# Shaping a minibinder against a DUF1273 protein

The target is a DUF1273 domain-containing protein from Eubacteriales, possibly a single domain of it, and the binder is a 93-residue minibinder.

Target sequence: MGDKICCFAGHRTLPADKISHILKRLHEEIEKQIQSGITTFISGGALGFDQMAAAFIAAKKETGYAIDLILALPCRDQDARWDSKARNLYRYLLKSADEVVYVSDAYTVDCMKKRNRYMVDHSTHCICALLRN

Starting binder sequence: MKLTKEQKKAVKKFEKFKKEYEEAVEIYEKEGDLDKADDLLIKIKKSMRKTRKKVGKLDEESEDFMFKVHLKVQDLLLEVKAKKLQKEEEDNN

Structure prediction before any mutation:
Amino acid sequence: MGDKICCFAGHRTLPADKISHILKRLHEEIEKQIQSGITTFISGGALGFDQMAAAFIAAKKETGYAIDLILALPCRDQDARWDSKARNLYRYLLKSADEVVYVSDAYTVDCMKKRNRYMVDHSTHCICALLRN
Amino acid sequence: MKLTKEQKKAVKKFEKFKKEYEEAVEIYEKEGDLDKADDLLIKIKKSMRKTRKKVGKLDEESEDFMFKVHLKVQDLLLEVKAKKLQKEEEDNN
């Protein structure tokens, strides 16, 4: 039995009226996975759910949780067009991560698919955002 | 529905954590002292974790309140950490 590794899957844009509920559920699910023995989390680093999830992991690491964060990224410089607050958080997450994987050195038409495949291939569990209207 | 004495104590501690969070906001925004804000937010977050471990689930209103305080502290902590990193990178270049 290998390491238990949890990845995150969710949309880049989250409905404003559901964000608080999604964050509460995400917090609860992360705690549940840690208690079940998960020690490593993989996030795709995209805006929205991926970064909210990575932020929870990074904050836990800052307060002494013995867990690791892997960022599985489609290419370098994906944050070039993000606003300054998102870019600042992204750069901190890059520094906080225990491993950063770029599936491509530069943008390609398939780099997002490669990144998603990497996450699926390297995880045993997934926390997914379920969005309903 | 009715909170135990220990659960009521936990809610009151989170009220204090919220006030300490507001102090951290002042330190960060008005004084600009990133190290002081960082230290305070870490202490608050560790105290919240310790307090939360002492109690099980509370009523929905208390759970929502405590989670909102948790998010405020976490968001500010990460913002302070990101700002410190930005300043470090600027100083090295």

The site is mostly helical. It takes in the target's Leu23, Lys24 and His27, a stretch from Ala55 to the loop residue Tyr65, and another from Asn88 to Lys95. The binder faces it with its second and third helices.

Every structure and outcome here comes from prediction, not measurement. Each trial makes one or more swaps in the current lead, the best binder so far, and is judged against it.

## Trial 1: Leu78 and Ala82

This trial puts tryptophan in place of Leu78, which rests on the target's Ala55, Ala59 and Tyr92, and tyrosine in place of Ala82, which meets the target's Asn88. With these swaps, the predicted association deteriorates sharply.

No reliable bound arrangement emerges. Two large rings may overcrowd this face of helix 3, though neither can be blamed alone. Both are dropped.

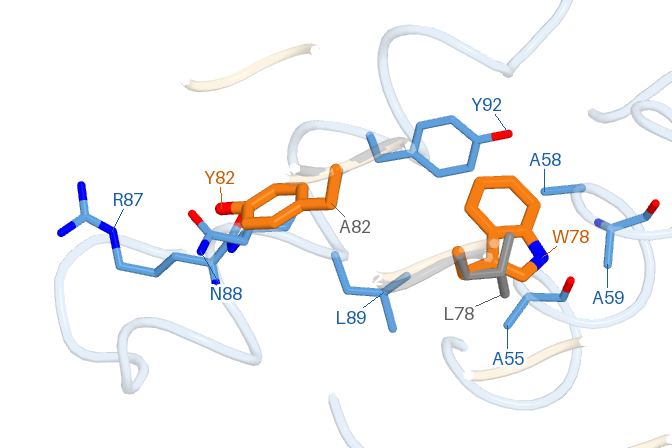
Tryptophan at 78 and tyrosine at 82 are overlaid on the earlier pose near target Ala55, Asn88 and Tyr92, with old side chains gray, new ones orange and target residues blue. In every panel, a dashed line is a polar contact in that particular model; the text follows the consensus of the predictions, so the two can differ.

## Trial 2: Ala82 and Leu85

Glutamine goes in place of Ala82, beside the target's Asn88, and lysine in place of Leu85, which lies against the target's Tyr92 and Lys95. The prediction for this pair is severely impaired binding.

The binder's placement becomes uncertain. Glutamine may be too large, or the new lysine may be repelled by the target's Lys95. The current lead stands.

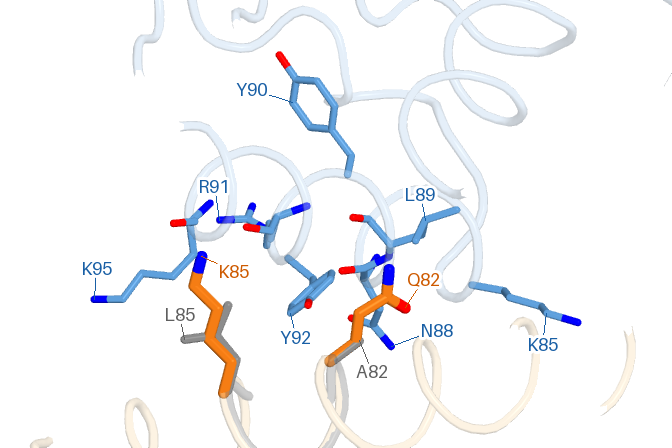
Glutamine at 82 and lysine at 85 are overlaid on the earlier pose near target Asn88, Tyr92 and Lys95.

## Trial 3: Tyr21 and His70

The swaps are arginine in place of Tyr21, a helix 1 residue with no consistent target contact, and tyrosine in place of His70, which meets the target's His27 from helix 3. Introduced into the current lead, they produce a gain in predicted binding.

Arg21 also stays out of the interface, while Tyr70 hydrogen-bonds to the target's His27 and lies against both His27 and Phe56. Broader aromatic contact is a plausible cause, but neither swap is tested alone. Both are carried forward.

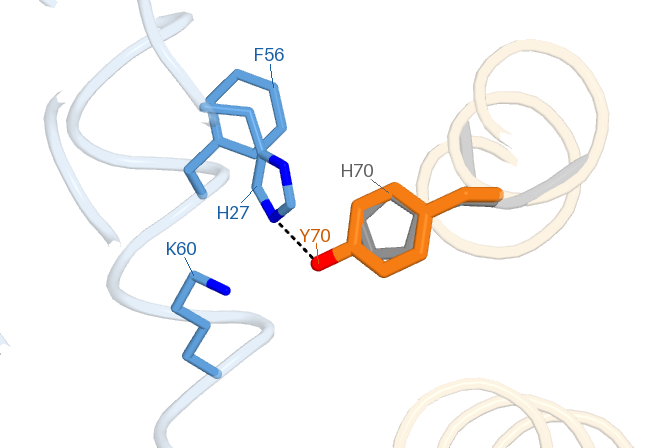
Tyrosine in place of His70 is shown with target His27, Phe56 and Lys60.

## Trial 4: Glu63 and Ala82

Alanine goes in place of Glu63, which grazes the target's Lys24, and leucine in place of Ala82, next to the target's Asn88. For these helix 3 swaps, modelled binding gets much worse.

There is no dependable complex to inspect. Extra bulk at 82 or the loss of a negative charge near the target's lysine could contribute. Neither swap is kept.

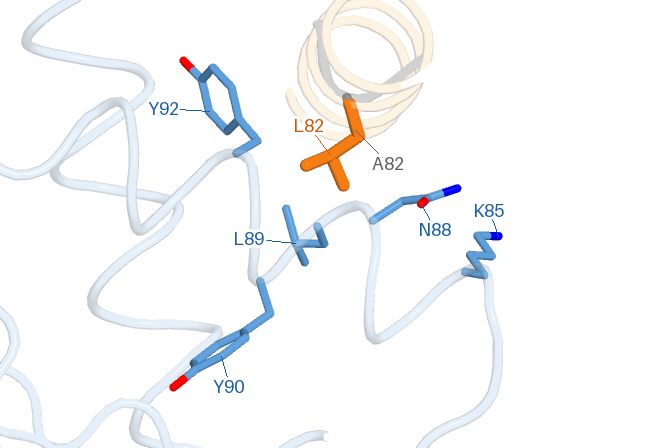
Leucine in place of Ala82 is overlaid on the earlier pose near target Asn88, Leu89 and Tyr92.

## Trial 5: Leu71

Here asparagine stands in place of Leu71, a helix 3 residue touching the target's Leu23 and Phe56. The sequence containing it is predicted to bind far more loosely.

The binder finds no convincing position, and the swap is discarded. A short, polar amide probably covers this hydrophobic patch poorly, giving up water without gaining a hydrogen-bond partner.

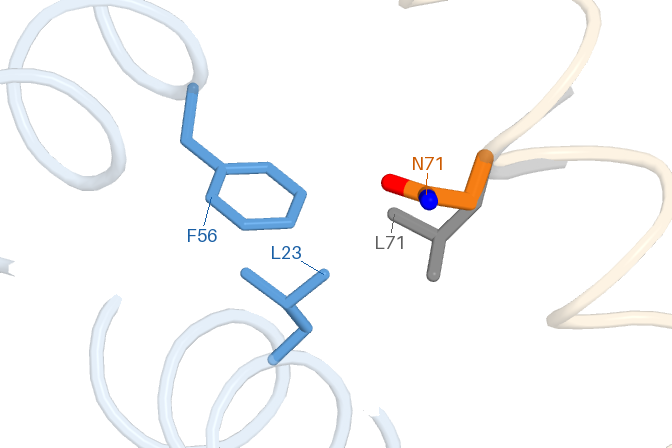
Asparagine in place of Leu71 appears beside target Leu23 and Phe56.

## Trial 6: Gln74

Tryptophan goes in place of Gln74, which sits midway along helix 3 against the target's Phe56 and Ala59. With this swap, the computed association weakens greatly.

The new contacts cannot be read with confidence. Although the neighbouring surface is hydrophobic, a rigid double ring may not fit where a slender, flexible chain does. Gln74 stays.

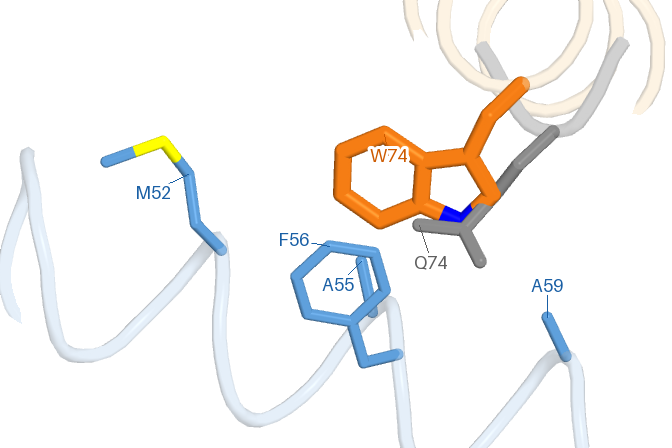
Tryptophan in place of Gln74 is shown with target Met52, Ala55, Phe56 and Ala59.

## Trial 7: Asp64

This trial sets isoleucine in place of Asp64, which forms a salt bridge from early in helix 3 to the target's Lys24. The model reports heavily impaired binding.

No well-defined complex results. Isoleucine cannot pair with a positive charge, so the salt bridge likely helps hold this end of the helix on the target. Asp64 is retained.

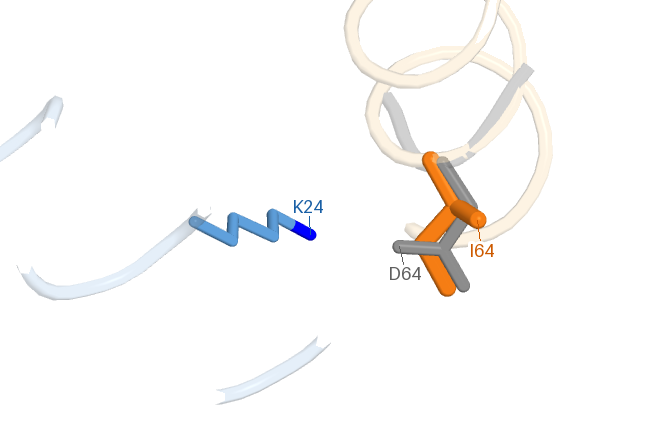
Isoleucine in place of Asp64 is overlaid on the earlier pose beside target Lys24.

## Trial 8: Gln74 and Lys81

Tyrosine goes in place of Gln74, by the target's Phe56 and Ala59, and histidine in place of Lys81, which leans on the target's Tyr92 and forms a salt bridge with its Glu62. In the current lead, they produce a large loss in predicted binding.

The bound geometry is unresolved. A ring at 74 may again fit badly, and histidine, shorter and mostly neutral, is unlikely to preserve the salt bridge. Both are set aside.

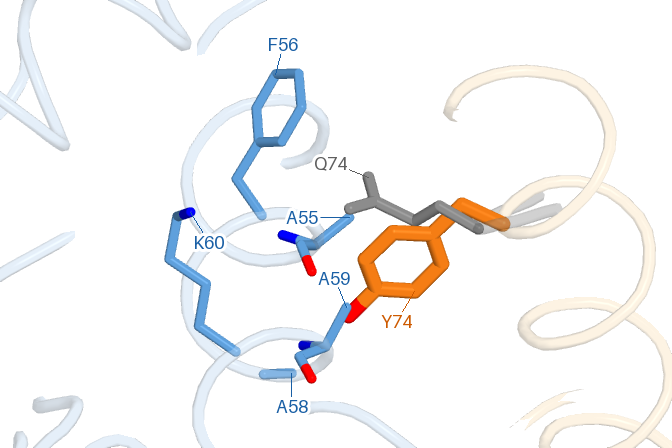
Tyrosine in place of Gln74 is overlaid on the earlier pose near target Ala55, Phe56 and Ala59.

## Trial 9: Lys45

On helix 2, methionine goes in place of Lys45, which touches the target's Ala59 and Thr63. When it comes to this swap, predicted binding gets better.

Met45 contacts only the target's Thr63. Elsewhere, the binder's Phe67 picks up contact with target Phe56, while Tyr70 loses its hydrogen bond to target His27. A long, uncharged chain may be cheaper to bury than lysine, particularly near the target's Lys60, though the contacts do not settle the cause. Met45 joins the current lead.

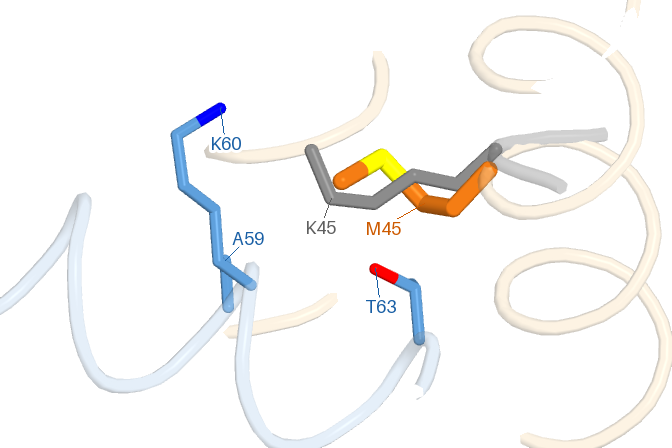
Methionine in place of Lys45 is shown with target Ala59, Lys60 and Thr63.

## Trial 10: Phe67 and Glu88

Threonine goes in place of Phe67, whose ring spans the target's Leu23, Lys24, His27 and Phe56, and lysine in place of Glu88, which has no lasting target contact. The sequence containing both helix 3 swaps is expected to bind much more loosely.

Thr67 reaches only target Lys24, and the binder's Tyr70 slips off target Phe56. Losing the ring seems the likelier cause, although the charge reversal at 88 cannot be excluded. Neither is kept.

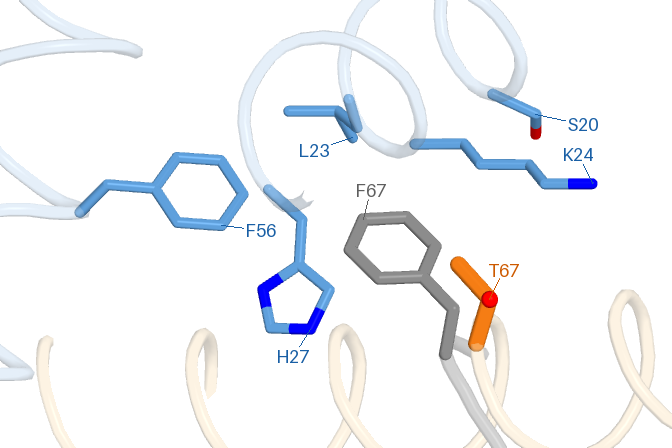
Threonine in place of Phe67 appears with target Leu23, Lys24, His27 and Phe56.

## Trial 11: Phe67

Now leucine goes in place of Phe67, over the same patch of the target. With this single swap, the modelled association deteriorates.

Leu67 holds on to the target's Lys24 and His27 but misses its Leu23 and Phe56. Hydrophobic character alone appears insufficient here, and the ring's breadth probably matters. Phe67 remains.

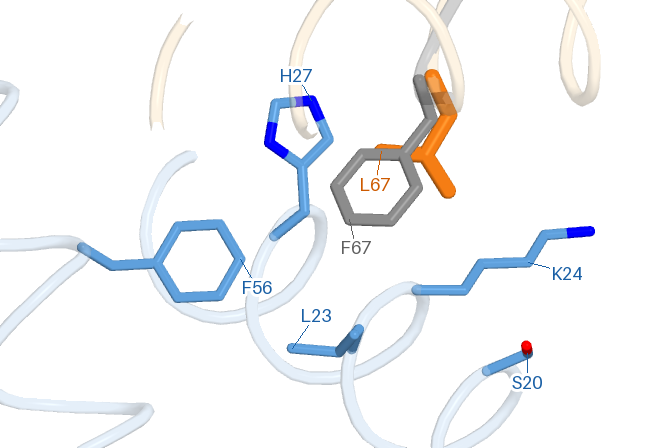
Leucine in place of Phe67 is shown with target Leu23, Lys24, His27 and Phe56.

## Trial 12: Tyr70 and Gln74

The swaps are glutamine in place of Tyr70, which covers the target's His27 and Phe56, and methionine in place of Gln74, against its Phe56 and Ala59. The computed result is impaired binding.

Met74 keeps the old contacts, but Gln70 only brushes target His27, and the binder's Leu71 leaves target Phe56. A new salt bridge from binder Glu60 to target Lys24 apparently cannot offset the thinner packing. The pair is dropped.

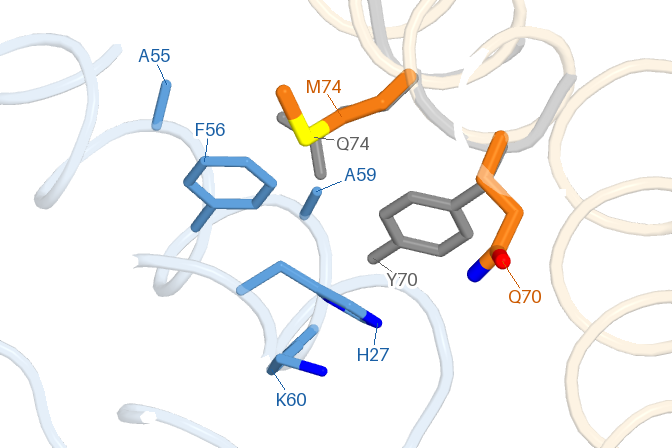
Glutamine at 70 and methionine at 74 appear with target His27, Phe56 and Ala59.

## Trial 13: Arg49

Glutamine goes in place of Arg49, which reaches from helix 2 to the target's Tyr65. Introduced into the current lead, it produces essentially no change in predicted binding.

Gln49 still meets target Tyr65 and adds packing and a hydrogen bond with target Thr63, while the binder's Tyr70 loses target Phe56. These changes may cancel, and the positive charge seems dispensable. The current lead keeps Arg49.

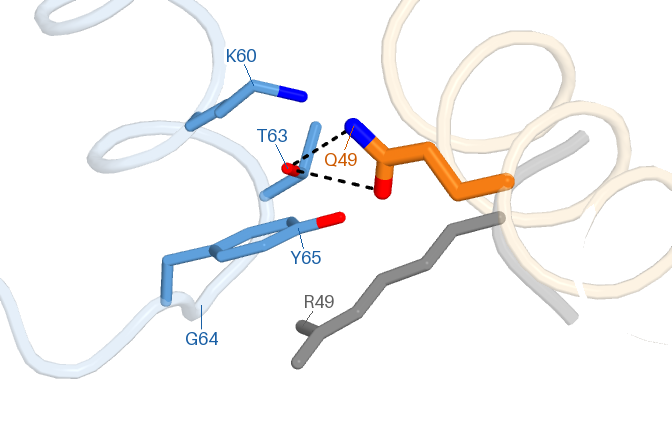
Glutamine in place of Arg49 is shown with target Thr63, Gly64 and Tyr65.

## Trial 14: Ala82

Leucine in place of Ala82, opposite the target's Asn88, is now tried alone. For this swap, modelled binding gets worse.

Leu82 touches the target's Tyr92 as well as Asn88, but the binder's Ile42 parts from target Glu62. A larger side chain can add a local contact while nudging the rest of the interface out of position, which may be happening here. Ala82 stays.

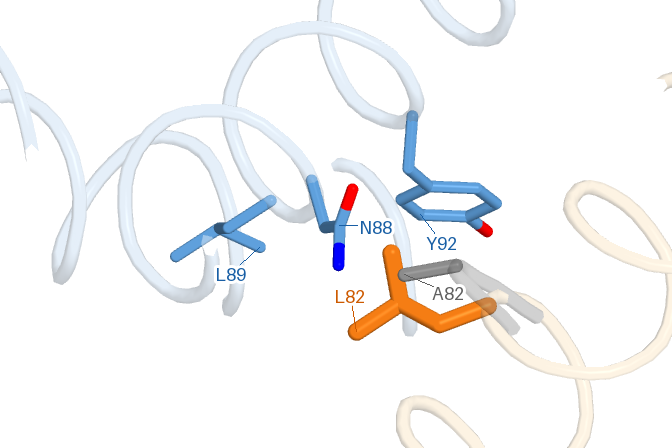
Leucine in place of Ala82 appears with target Asn88, Leu89 and Tyr92.

## Trial 15: Met45 and Leu85

Valine goes in place of both Met45, which touches the target's Thr63, and Leu85, now resting on the target's Arg91, Tyr92 and Lys95. This sequence is predicted to bind more loosely.

Val45 keeps its contact, but Val85 falls short of target Arg91. The binder's Ile42 shifts from target Glu62 to Thr63, which also gains a hydrogen bond from binder Arg49, and both Phe67 and Tyr70 lose target Phe56. Valine is short and a poor helix former, which could matter at either position. Neither swap is adopted.

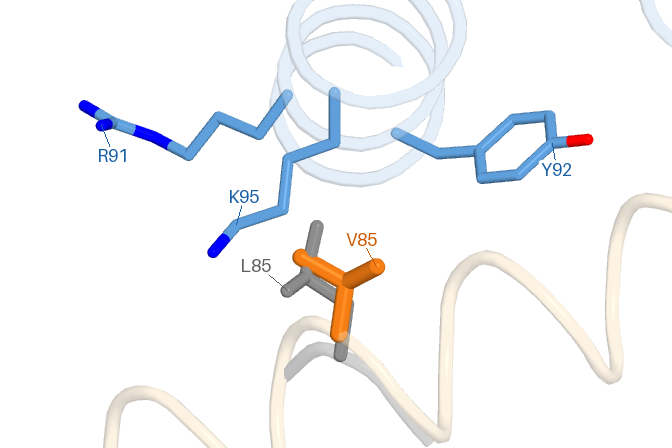
Valine in place of Leu85 is shown with target Arg91, Tyr92 and Lys95.

## Trial 16: Leu71 and Gln86

Lysine goes in place of Leu71, now touching only the target's Phe56, and threonine in place of Gln86, which hydrogen-bonds to the target's Asn88. With these swaps, the predicted association seems to hold.

Lys71 still lies against target Phe56, while Thr86 merely skims target Asn88 and Arg91. Lysine's long hydrocarbon stem can probably stand in for leucine in a way that asparagine cannot. The current lead is unchanged.

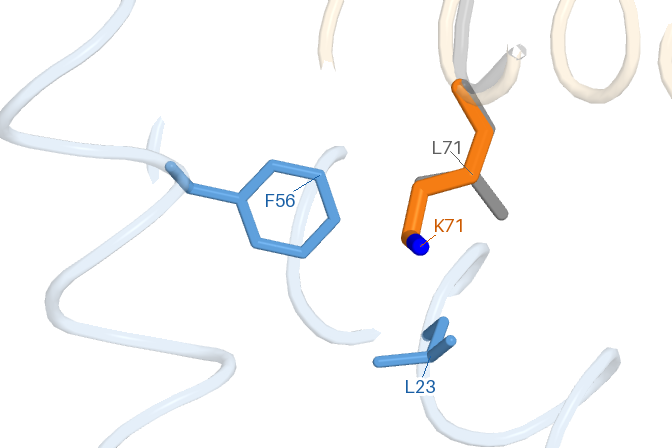
Lysine in place of Leu71 appears beside target Leu23 and Phe56.

## Trial 17: Gln74 and Ala82

Aspartate goes in place of Gln74, on the target's Phe56 and Ala59, and asparagine in place of Ala82, on its Asn88. The prediction is greatly impaired binding.

Both new residues make only glancing contact. The binder's Phe67 also loses target Phe56, and its Leu78 loses target Ala55. A short, charged group likely suits the nonpolar surface at 74 badly, and enlarging 82 may add to the cost. Both are discarded.

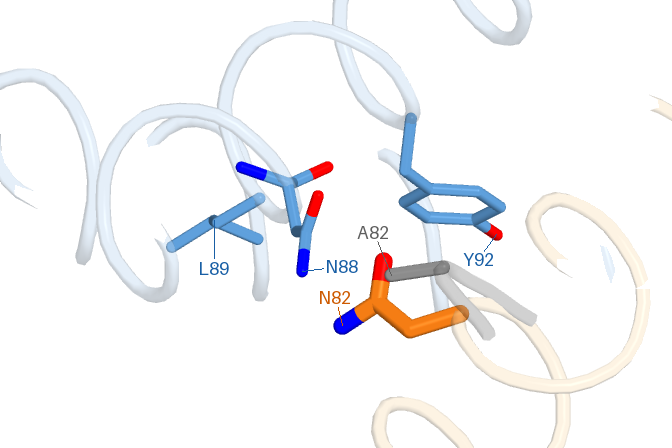
Asparagine in place of Ala82 is shown with target Asn88, Leu89 and Tyr92.

## Trial 18: Gln86

Glutamate goes in place of Gln86, the hydrogen-bond partner of the target's Asn88. Introduced into the current lead, it leaves computed binding about the same.

Glu86 loses the bond and hardly reaches that asparagine, suggesting that this contact, far along helix 3, contributes little. Gln86 stays.

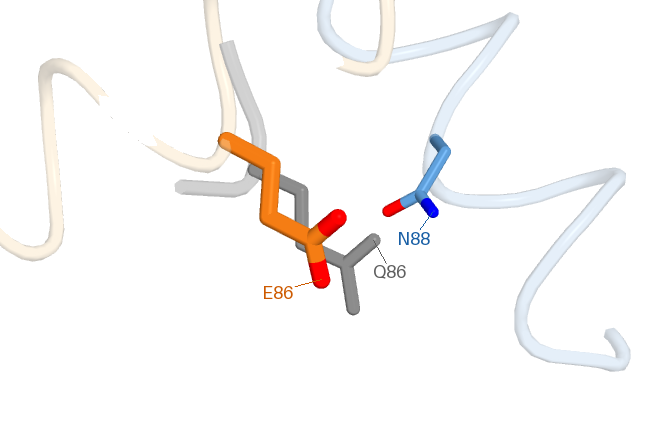
Glutamate in place of Gln86 appears beside target Asn88.

## What this target wants from a binder

The best design has arginine in place of Tyr21, methionine in place of Lys45 and tyrosine in place of His70. It is predicted to bind far better than the start, with a confidently modelled interface.

Final binder sequence: MKLTKEQKKAVKKFEKFKKEREEAVEIYEKEGDLDKADDLLIKIMKSMRKTRKKVGKLDEESEDFMFKVYLKVQDLLLEVKAKKLQKEEEDNN

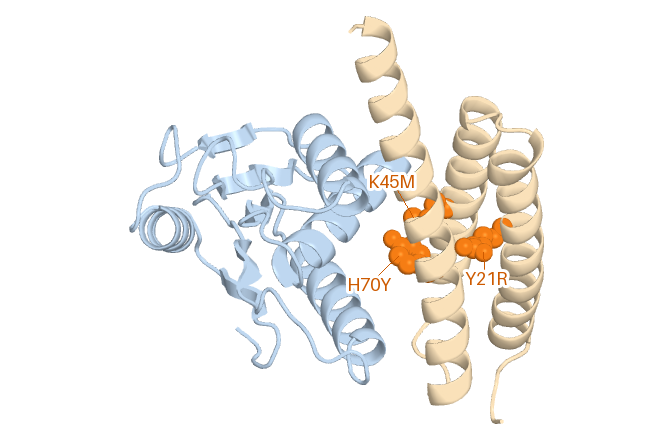
The whole final complex shows the target in pale blue and the binder in pale orange, with Arg21, Met45 and Tyr70 as orange spheres.

The predictions favor a binder whose third helix lays aromatic rings over the target's Leu23, His27 and Phe56. Phenylalanine at 67 outperforms leucine, and tyrosine at 70 looks useful, although that position only ever changes alongside another. Position 71 appears to need a good length of hydrocarbon, from leucine or lysine. Glutamine is best left at 74, where every variant tried fares worse, though only tryptophan is tested alone.

Farther along, the favored design keeps leucines at 78 and 85 around the target's Tyr92 and a small alanine at 82. It also keeps salt bridges from Asp64 to target Lys24 and from Lys81 to target Glu62. Single swaps support Asp64 and Ala82, whereas the case for 78, 81 and 85 rests on paired ones. On helix 2, methionine is preferred to lysine at 45, facing the target's Thr63. Binder positions 49 and 86 tolerate the polar alternatives tried.

The predictions argue against adding a large ring at 74, enlarging 82, shrinking 67, putting a short polar residue at 71 or replacing the acid at 64 with a hydrophobe. They also favor judging each swap across the whole interface, since a contact gained in one place can come with another lost elsewhere.